The target is bis(5'-nucleosyl)-tetraphosphatase [asymmetrical] from Phycisphaeraceae: MDRDHSCGVIPVFIEPGEPRRYLLVQHNAGHWGFPKGHPERGESSLETAIRELHEETGLTSDRIISDHPFSERYVFRKGSGRVVDKSVTYFIGFMDTLDVAYQDDELQDAQWGDLEATLGRMSFEEGRKLLMEVHAFLDRDASR

The starting design is a 73-residue minibinder: GNDDYDVYMKMTFPGNENVIIARISIKDKDGRMLAYKEDRANTLEDAVDFFVEILKKYGITDLTRDELLRRFQ

Predicted starting complex, target first:
């Protein structure tokens, strides 16, 4: 099975009295999304997500919601073409700082924004829909 | 038929909840959206059955229930 699988953290920053802020990164191909990458040998999805967050943005967190991953599975085919099978797993992570040191050889930029700004910046509709599910989850779980 | 459309199927698994958000879109060869449907399912089988129901409406029979179950597991 040749499934393309990646893992990442959805970075969230919260200040009292302010809207939640989310971090997007601009990959070298030009599109905006959450930081993510492929597992290295022997890594769990969570280990991959944490490593990729740090490698790409310099961020770390001890407040990652590890028991509520947001996974997507995609199966698509254009006409008579090959079926493409992809998956991604994200973990919500709460950051203690907005300070990002993004990796120049993989990313062009990184930007924080509130929900509306983040939705407007994202390059793909699928990512926007995922963020709306994350937003709803955070609103339902008042302990976050 | 089977080759007339672009088919996009996605499942979102929000946390460890017993809900699957299933989305399917069907586009013609000119890129026009012919169908976009979303459903909430409690099992993988129900989410796949939702996809199969839509695929049948467009005469798409080679993306079978068993194949989709394998791919979305």
């Amino acid at each position: 099975m040749d499934r393309d699988h990646s893992c990442g953290v959805i970075p969230v920053f919260i200040e009292p009295g302010e809207p939640r802020r989310y971090l997007l990164v601009q990959h070298n191909a030009g599109h905006w999304g959450f930081p993510k990458g492929h597992p290295e040998r022997g890594e769990s999805s969570l280990e991959t997500a944490i490593r990729e967050l740090h490698e790409e943005t310099g961020l770390t967190s001890d407040r990652i919601i590890s028991d509520h991953p947001f996974s997507e599975r995609y199966v698509f085919r254009k006409g008579s073409g090959r079926v493409v099978d992809k998956s991604v797993t994200y973990f919500i992570g709460f950051m203690d700082t907005l300070d990002v040191a993004y990796q120049d050889d993989e990313l062009q930029d990184a930007q924080w924004g509130d929900l509306e700004a983040t939705l407007g910046r994202m390059s793909f509709e699928e990512g926007r829909k995922l963020l709306m599910e994350v937003h709803a989850f955070l609103d339902r779980d008042a302990s976050r | 038929g089977n080759d007339d459309y672009d088919v996009y199927m996605k499942m979102t698994f929000p946390g460890n909840e017993n809900v699957i958000i299933a989305r399917i879109s069907i586009k013609d060869k000119d890129g026009r959206m012919l169908a976009y449907k979303e459903d909430r399912a409690n099992t993988l089988e129900d989410a796949v059955d939702f996809f199969v129901e839509i695929l049948k409406k467009y005469g798409i029979t080679d993306l079978t229930r068993d194949e989709l179950l394998r791919r979305f597991q």

The site centers on the target strand from F70 to K78, which pairs backbone to backbone with the binder's first strand. Nearby lie target D85 and the helical target residues E126, K129, E133 and R140. Structures and binding effects here are all computed, and none comes from experiment. Each candidate modifies the working design, the best so far, and residues are the binder's unless marked as the target's.

Q: What do Y5->A and E17->L in the loops, with K10->E in the first strand, do to the starting design?

A: Predicted binding is much stronger, and this becomes the working design. Salt bridges to target E72, E133 and R140 disappear, as does Y5's backbone bond to target G79. E10 still rests on target Y74 but sits near the like charge of target E72. Gains include a salt bridge from D6 to target K78 and a backbone bond from G15 to target H68, yet the contacts do not readily explain so large an effect.

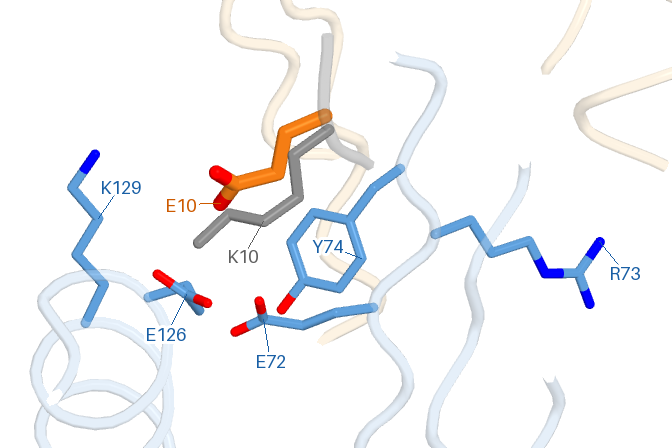
K10->E near target E72, Y74 and E126, with the old side chain gray, the new one orange and target residues blue. Here and below, any dashes link polar atoms that lie close in one sampled model; a bond that most other predictions lack is treated as absent in the text.

Q: How does P14->S in the first strand fare with the loop substitutions L17->A and Q73->A?

A: Predicted affinity falls. S14 keeps target F70 and hydrogen-bonds to target H68, but lacks proline's contact with target E133. A17 no longer grazes target R140, and A73 loses the backbone bond to target R3. One new polar contact may not repay these losses.

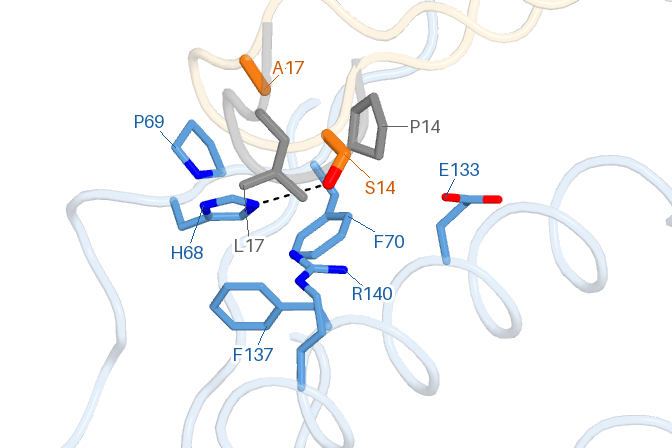
P14->S and L17->A with target H68, F70, E133 and R140.

Q: What follows from I21->V and R23->K in the second strand, plus L63->I in a loop?

A: The modelled interface deteriorates sharply. I21 lies against target E133 and R23 against target K129, and their shorter replacements lose that packing. Although I63 meets target R77, Y36 loses its hydrogen bond to target K129. Even conservative substitutions may leave the sheet unable to reach the target helix.

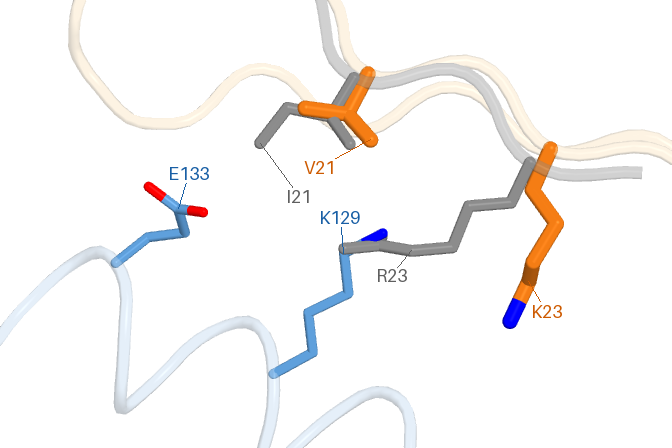
R23->K and I21->V with target K129 and E133.

Q: What is the effect of A5->G in a loop and F13->Y in the first strand?

A: Predicted binding is essentially unchanged, so the working design stays. Where alanine only brushes target R77 and G79, G5 bonds to both through its backbone. Y13 keeps target S71 but leaves target R73, and some contacts with target F70 and K129 lapse. Gains and losses plausibly cancel.

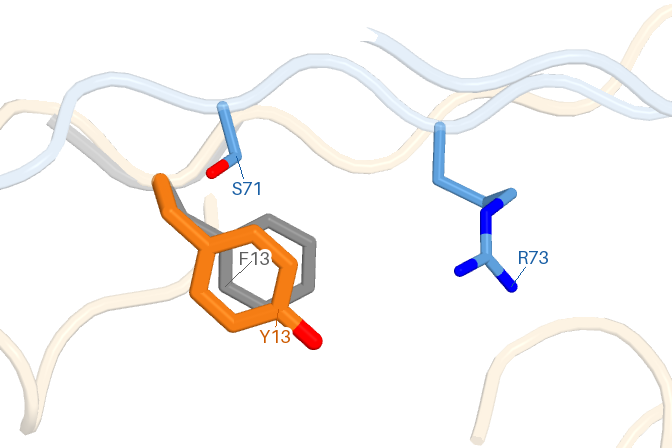
F13->Y beside target S71 and R73.

Q: How about the loop substitution A5->F with Y8->K and M9->L in the first strand?

A: Predicted affinity holds about level, and none is adopted. K8 lies on target Y74 and F76 as tyrosine does, presumably through its hydrocarbon stem, and adds a salt bridge to target E126. F5 gains a backbone bond to target G79, while L9 keeps its backbone bond to target V75 but loses the packing there.

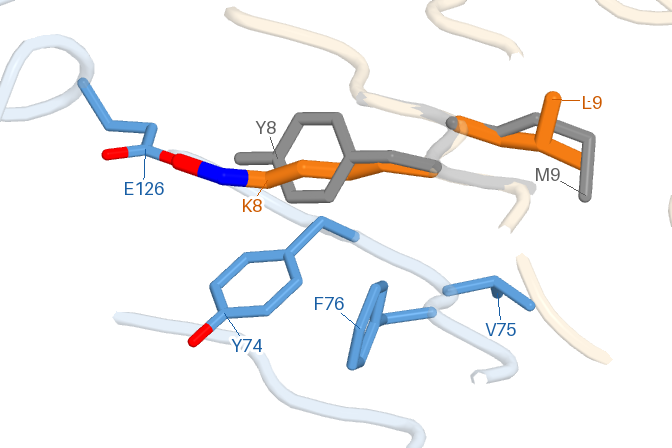
Y8->K and M9->L with target Y74, V75, F76 and E126.

Q: What happens with D62->N in a loop and L68->K and R71->S in the second helix?

A: The candidate is computed to be highly unfavorable, and it cannot be placed reliably on the target. In the working design, D62 pairs with target R77, L68 skims target V75, and R71 covers target V75 and V83 while pairing with target D85. Removing both charged partners and putting lysine by a hydrophobic patch could each contribute.

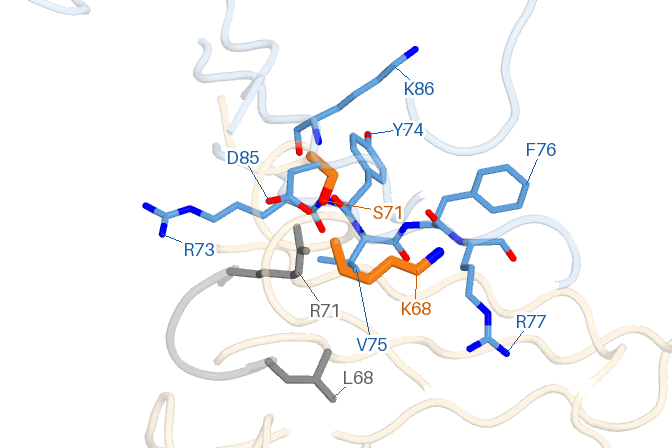
R71->S and L68->K laid onto the working design's pose, near target V75, R77 and D85.

Q: Where do the loop substitutions D4->Q, L17->D and D62->A lead?

A: Predicted binding is much weaker. The binder shifts, and none of the new residues holds a lasting contact. D4 and L17 make only glancing contacts to begin with, so losing D62's salt bridge to target R77 is a plausible cause, though not an isolated one.

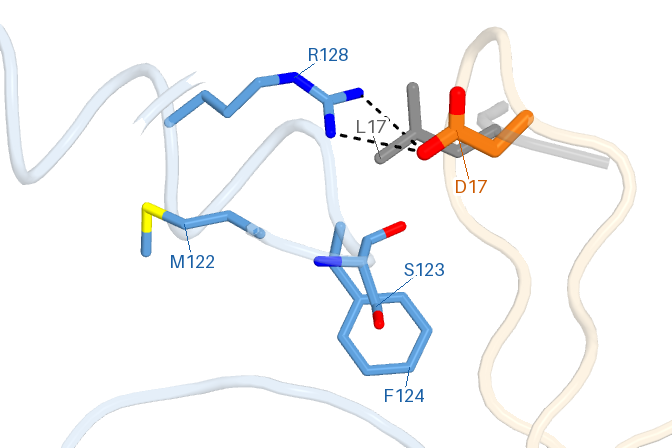
L17->D with the old binder laid onto the new pose, showing target M122, S123, F124 and R128.

Q: What comes of A5->Y in a loop and M11->F in the first strand?

A: Predicted affinity falls steeply. Y5 regains a backbone bond to target G79, and F11 adds packing on target R73 to its backbone bond there. However, F13 loses its packing on that arginine and F72 its hydrogen bond to it, suggesting that the new ring displaces existing partners.

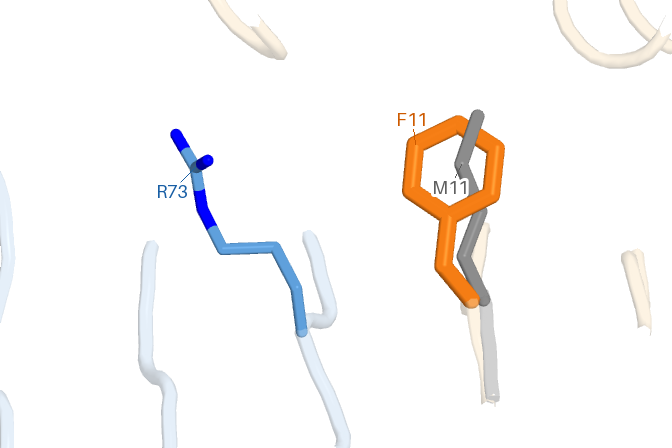
M11->F beside target R73.

Q: How does the design respond to M9->F in the first strand and N16->Y in the following loop?

A: The modelled interface deteriorates. F9 engages target V75 much as methionine does. Y16 leaves target P69 for target F70, F137 and R140 and hydrogen-bonds to target E133, while R71 loses packing on target D85. The contacts look richer and do not explain the result.

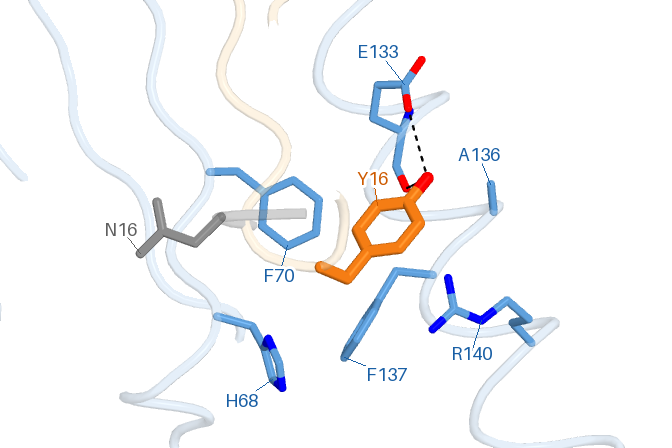
N16->Y with the old binder laid onto the new pose, showing target F70, E133, F137 and R140.

Q: What do D6->E in the first strand and R70->M in the second helix bring?

A: Predicted binding is far weaker, with no dependable placement of the binder. D6 pairs with target K78 and bonds to the backbone of target G79, whereas R70 hardly reaches target R3. A longer acid may spoil D6's geometry, though R70->M could also matter.

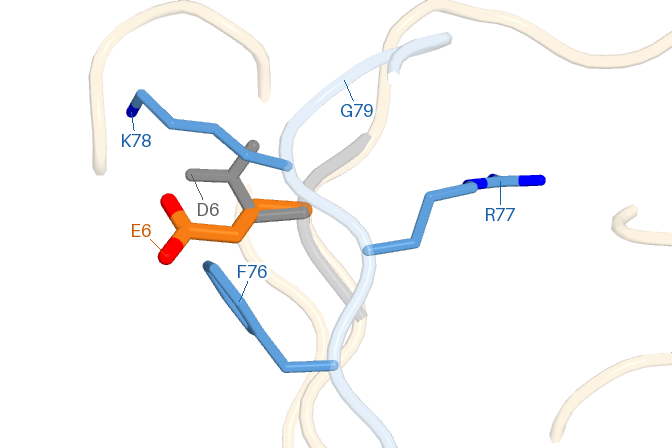
D6->E laid onto the working design's pose, near target R77, K78 and G79.

Q: What about E10->R in the first strand with L68->K and F72->M in the second helix?

A: This combination is computed to be strongly unfavorable. R10 replaces a like-charge contact with salt bridges to target E72 and E126. But K68 makes no stable contact, M72 loses the backbone bond to target R73, and R71 leaves target V75 and V83. Disruption around the binder's helix may outweigh the charge pairing.

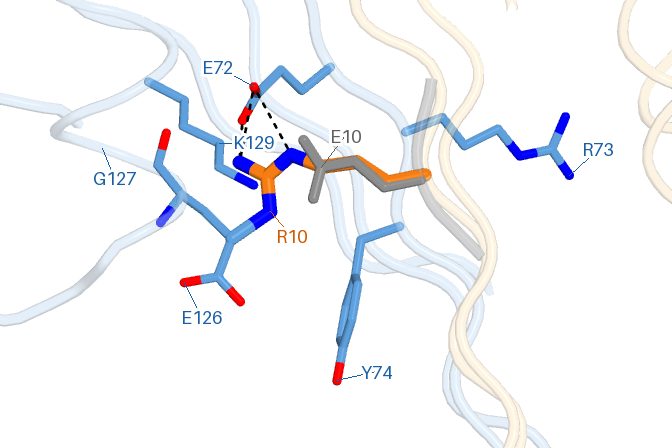
E10->R among target E72, Y74 and E126.

Q: How do D4->L in a loop, F13->P in the first strand and R71->E in the second helix fare?

A: The modelled interface deteriorates severely, leaving no trustworthy pose. D4 is peripheral, but F13 pairs with the backbone of target S71, and proline lacks the amide hydrogen used in strand pairing. E71 would also face target D85 with a like charge in place of a salt bridge. Either could contribute.

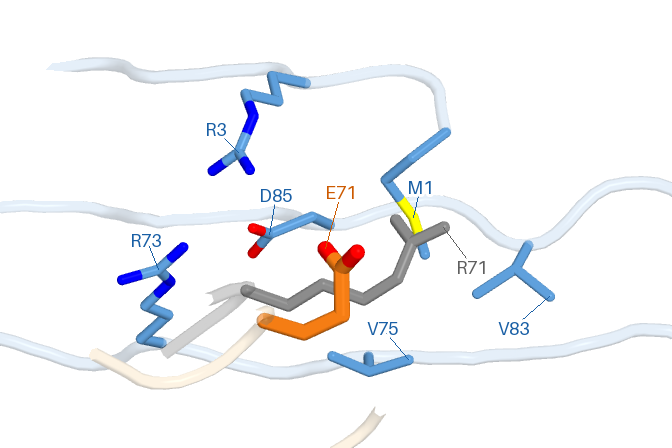
R71->E with target V75, V83 and D85.

Q: What results from M9->V in the first strand and Q73->W at the C-terminus?

A: Predicted binding is weaker. V9 preserves both the backbone bond and the packing with target V75. W73 only brushes target R3 and R73, where glutamine's backbone bonds to both, so the bulky ring may unsettle the terminus.

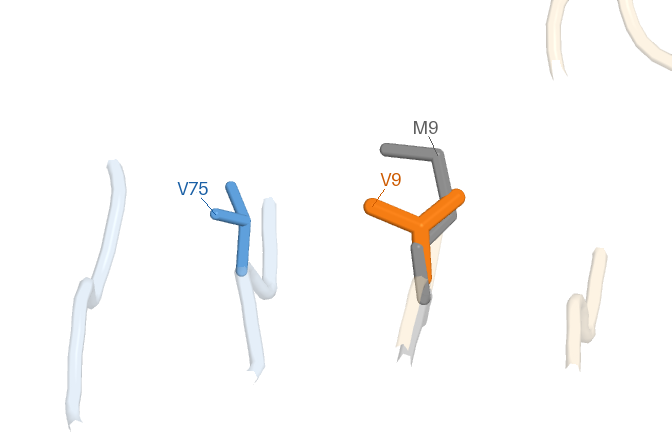
M9->V beside target V75.

Q: What do D3->Q in the opening loop and F13->N in the first strand do?

A: The pair is computed to be unfavorable. Q3 turns a faint contact with target R77 into a backbone bond. N13 still pairs with target S71 but loses the ring's packing on target S71 and R73. Neighboring P14 and G15 lose contacts too, suggesting that this end of the strand loosens.

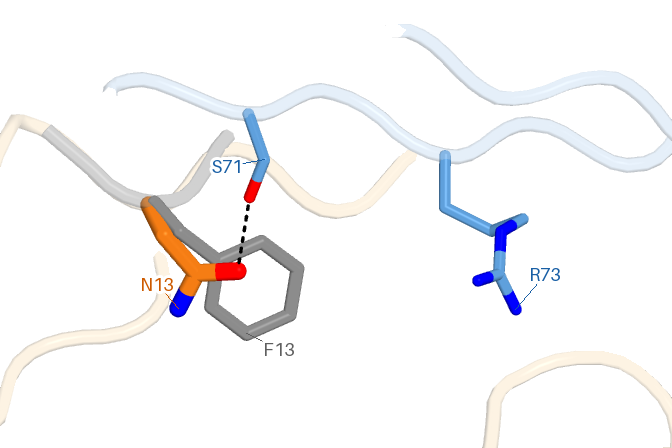
F13->N beside target S71 and R73.

Q: How does Y36->W in the third strand fare with L68->F in the second helix?

A: Predicted affinity falls. Tryptophan lacks tyrosine's hydroxyl, and the hydrogen bond to target K129 disappears. F68 loses leucine's light touch on target V75. Positions 13 to 15 also shed contacts, perhaps because the larger rings alter how the binder sits.

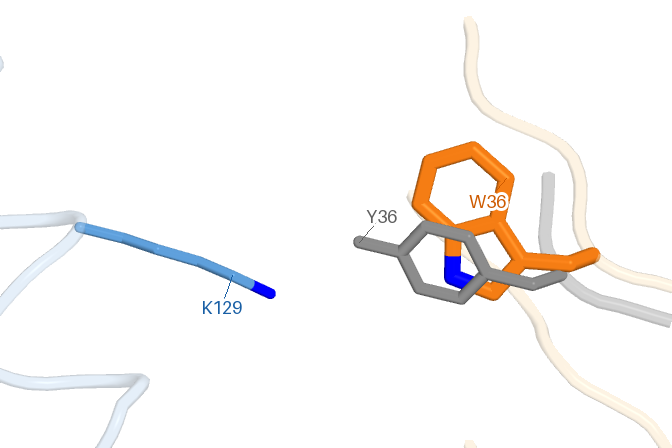
Y36->W beside target K129.

Q: What follows from E10->D and M11->N in the first strand, with G15->Y just beyond it?

A: The modelled interface deteriorates greatly. D10 retains target Y74, but N11 and F13 lose their backbone bonds to target R73 and S71. Y15 gives up glycine's backbone bonds to target H68 and P69 and reaches target E133, F137 and R140. The strand pairing appears to come partly undone.

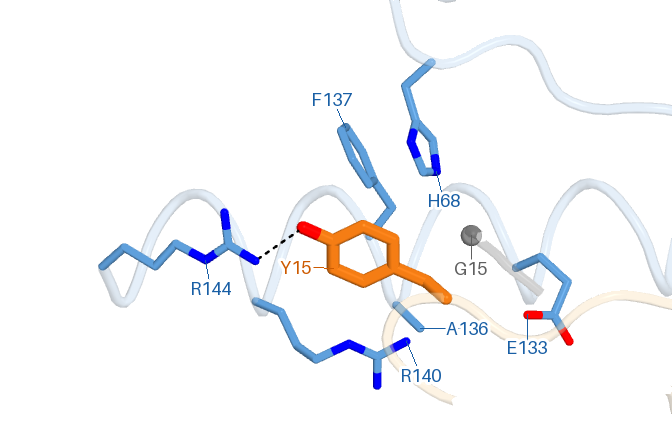
G15->Y with the old binder laid onto the new pose, showing target H68, E133, F137 and R140.

Q: What is the effect of M9->L and E10->V, neighbors in the first strand?

A: Predicted affinity rises, and both enter the working design. L9 keeps the backbone bond to target V75 with less packing. V10 rests on target Y74 and E126 and removes the like charge beside target E72. Salt bridges form from R23 to target E72 and from R40 to target E133, though Q73 loses its backbone bonds. A neutral, strand-favoring valine plausibly suits this spot, but its effect is not isolated.

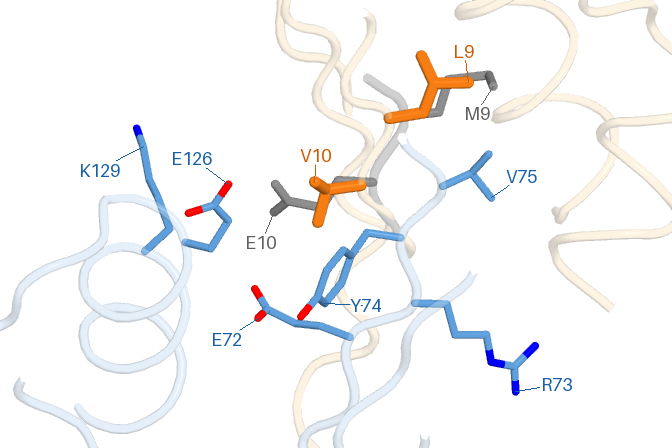
E10->V and M9->L with target E72, Y74, V75 and E126.

Q: What happens with N2->P in the opening loop and Y8->L and T12->S in the first strand?

A: The modelled interface improves, and the substitutions are kept. P2 makes a backbone bond to target R77, which asparagine only grazes. L8 contacts target Y74 as well as target F76, while S12 stays against target E72 without threonine's hydrogen bond. D3 and A5 gain backbone bonds to target S80 and G79, so a better-seated N-terminus may contribute.

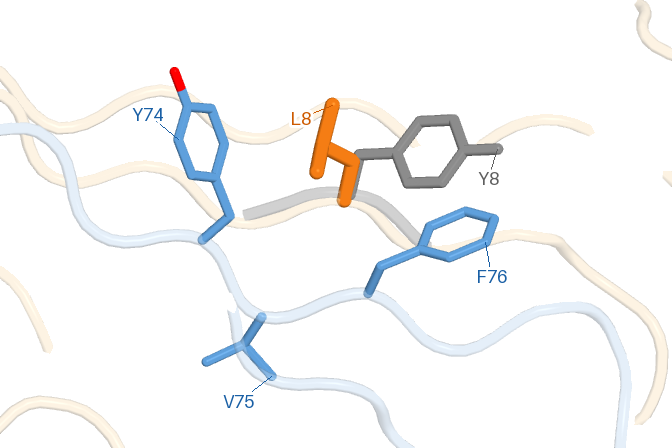
Y8->L with target Y74, V75 and F76.

The best design overall carries N2->P, Y5->A, Y8->L, M9->L, K10->V, T12->S and E17->L, and its predicted binding is much stronger than the starting design's: GPDDADVLLVMSFPGNLNVIIARISIKDKDGRMLAYKEDRANTLEDAVDFFVEILKKYGITDLTRDELLRRFQ

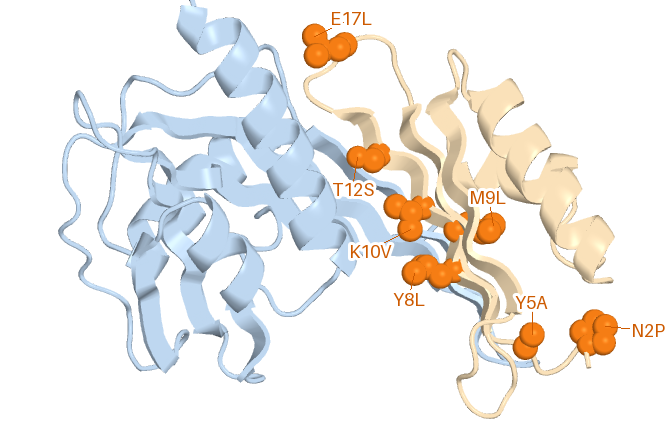
The final complex, with the target pale blue, the binder pale orange and side chains that differ from the start as orange spheres.

The predictions favor a binder whose first strand pairs along the target's, with V7, L9, M11 and F13 bonding to the backbones of target R77, V75, R73 and S71. Because every candidate combines substitutions, individual preferences are inferences. The favored strand places moderate hydrophobic side chains at positions 8 to 10 against target Y74, V75 and F76, an aromatic ring at 13, and proline at 14 against target F70, followed by glycine at 15.

Around that strand, the predictions favor matched charges: D6 with target K78, D62 with target R77, R71 with target D85, R23 with target E72 and E126, and R40 with target E133. They also favor keeping I21 against target E133, Y36 bonded to target K129, and F72 on target R73 and V75. They disfavor combinations that break the backbone pairing, remove the charge at 62 or 71, lengthen the acid at 6, shorten 21 and 23, put lysine at 68, or add bulky rings at 11, 15, 16 or 73. Extra contacts alone do not ensure stronger predicted binding, particularly when they displace existing ones.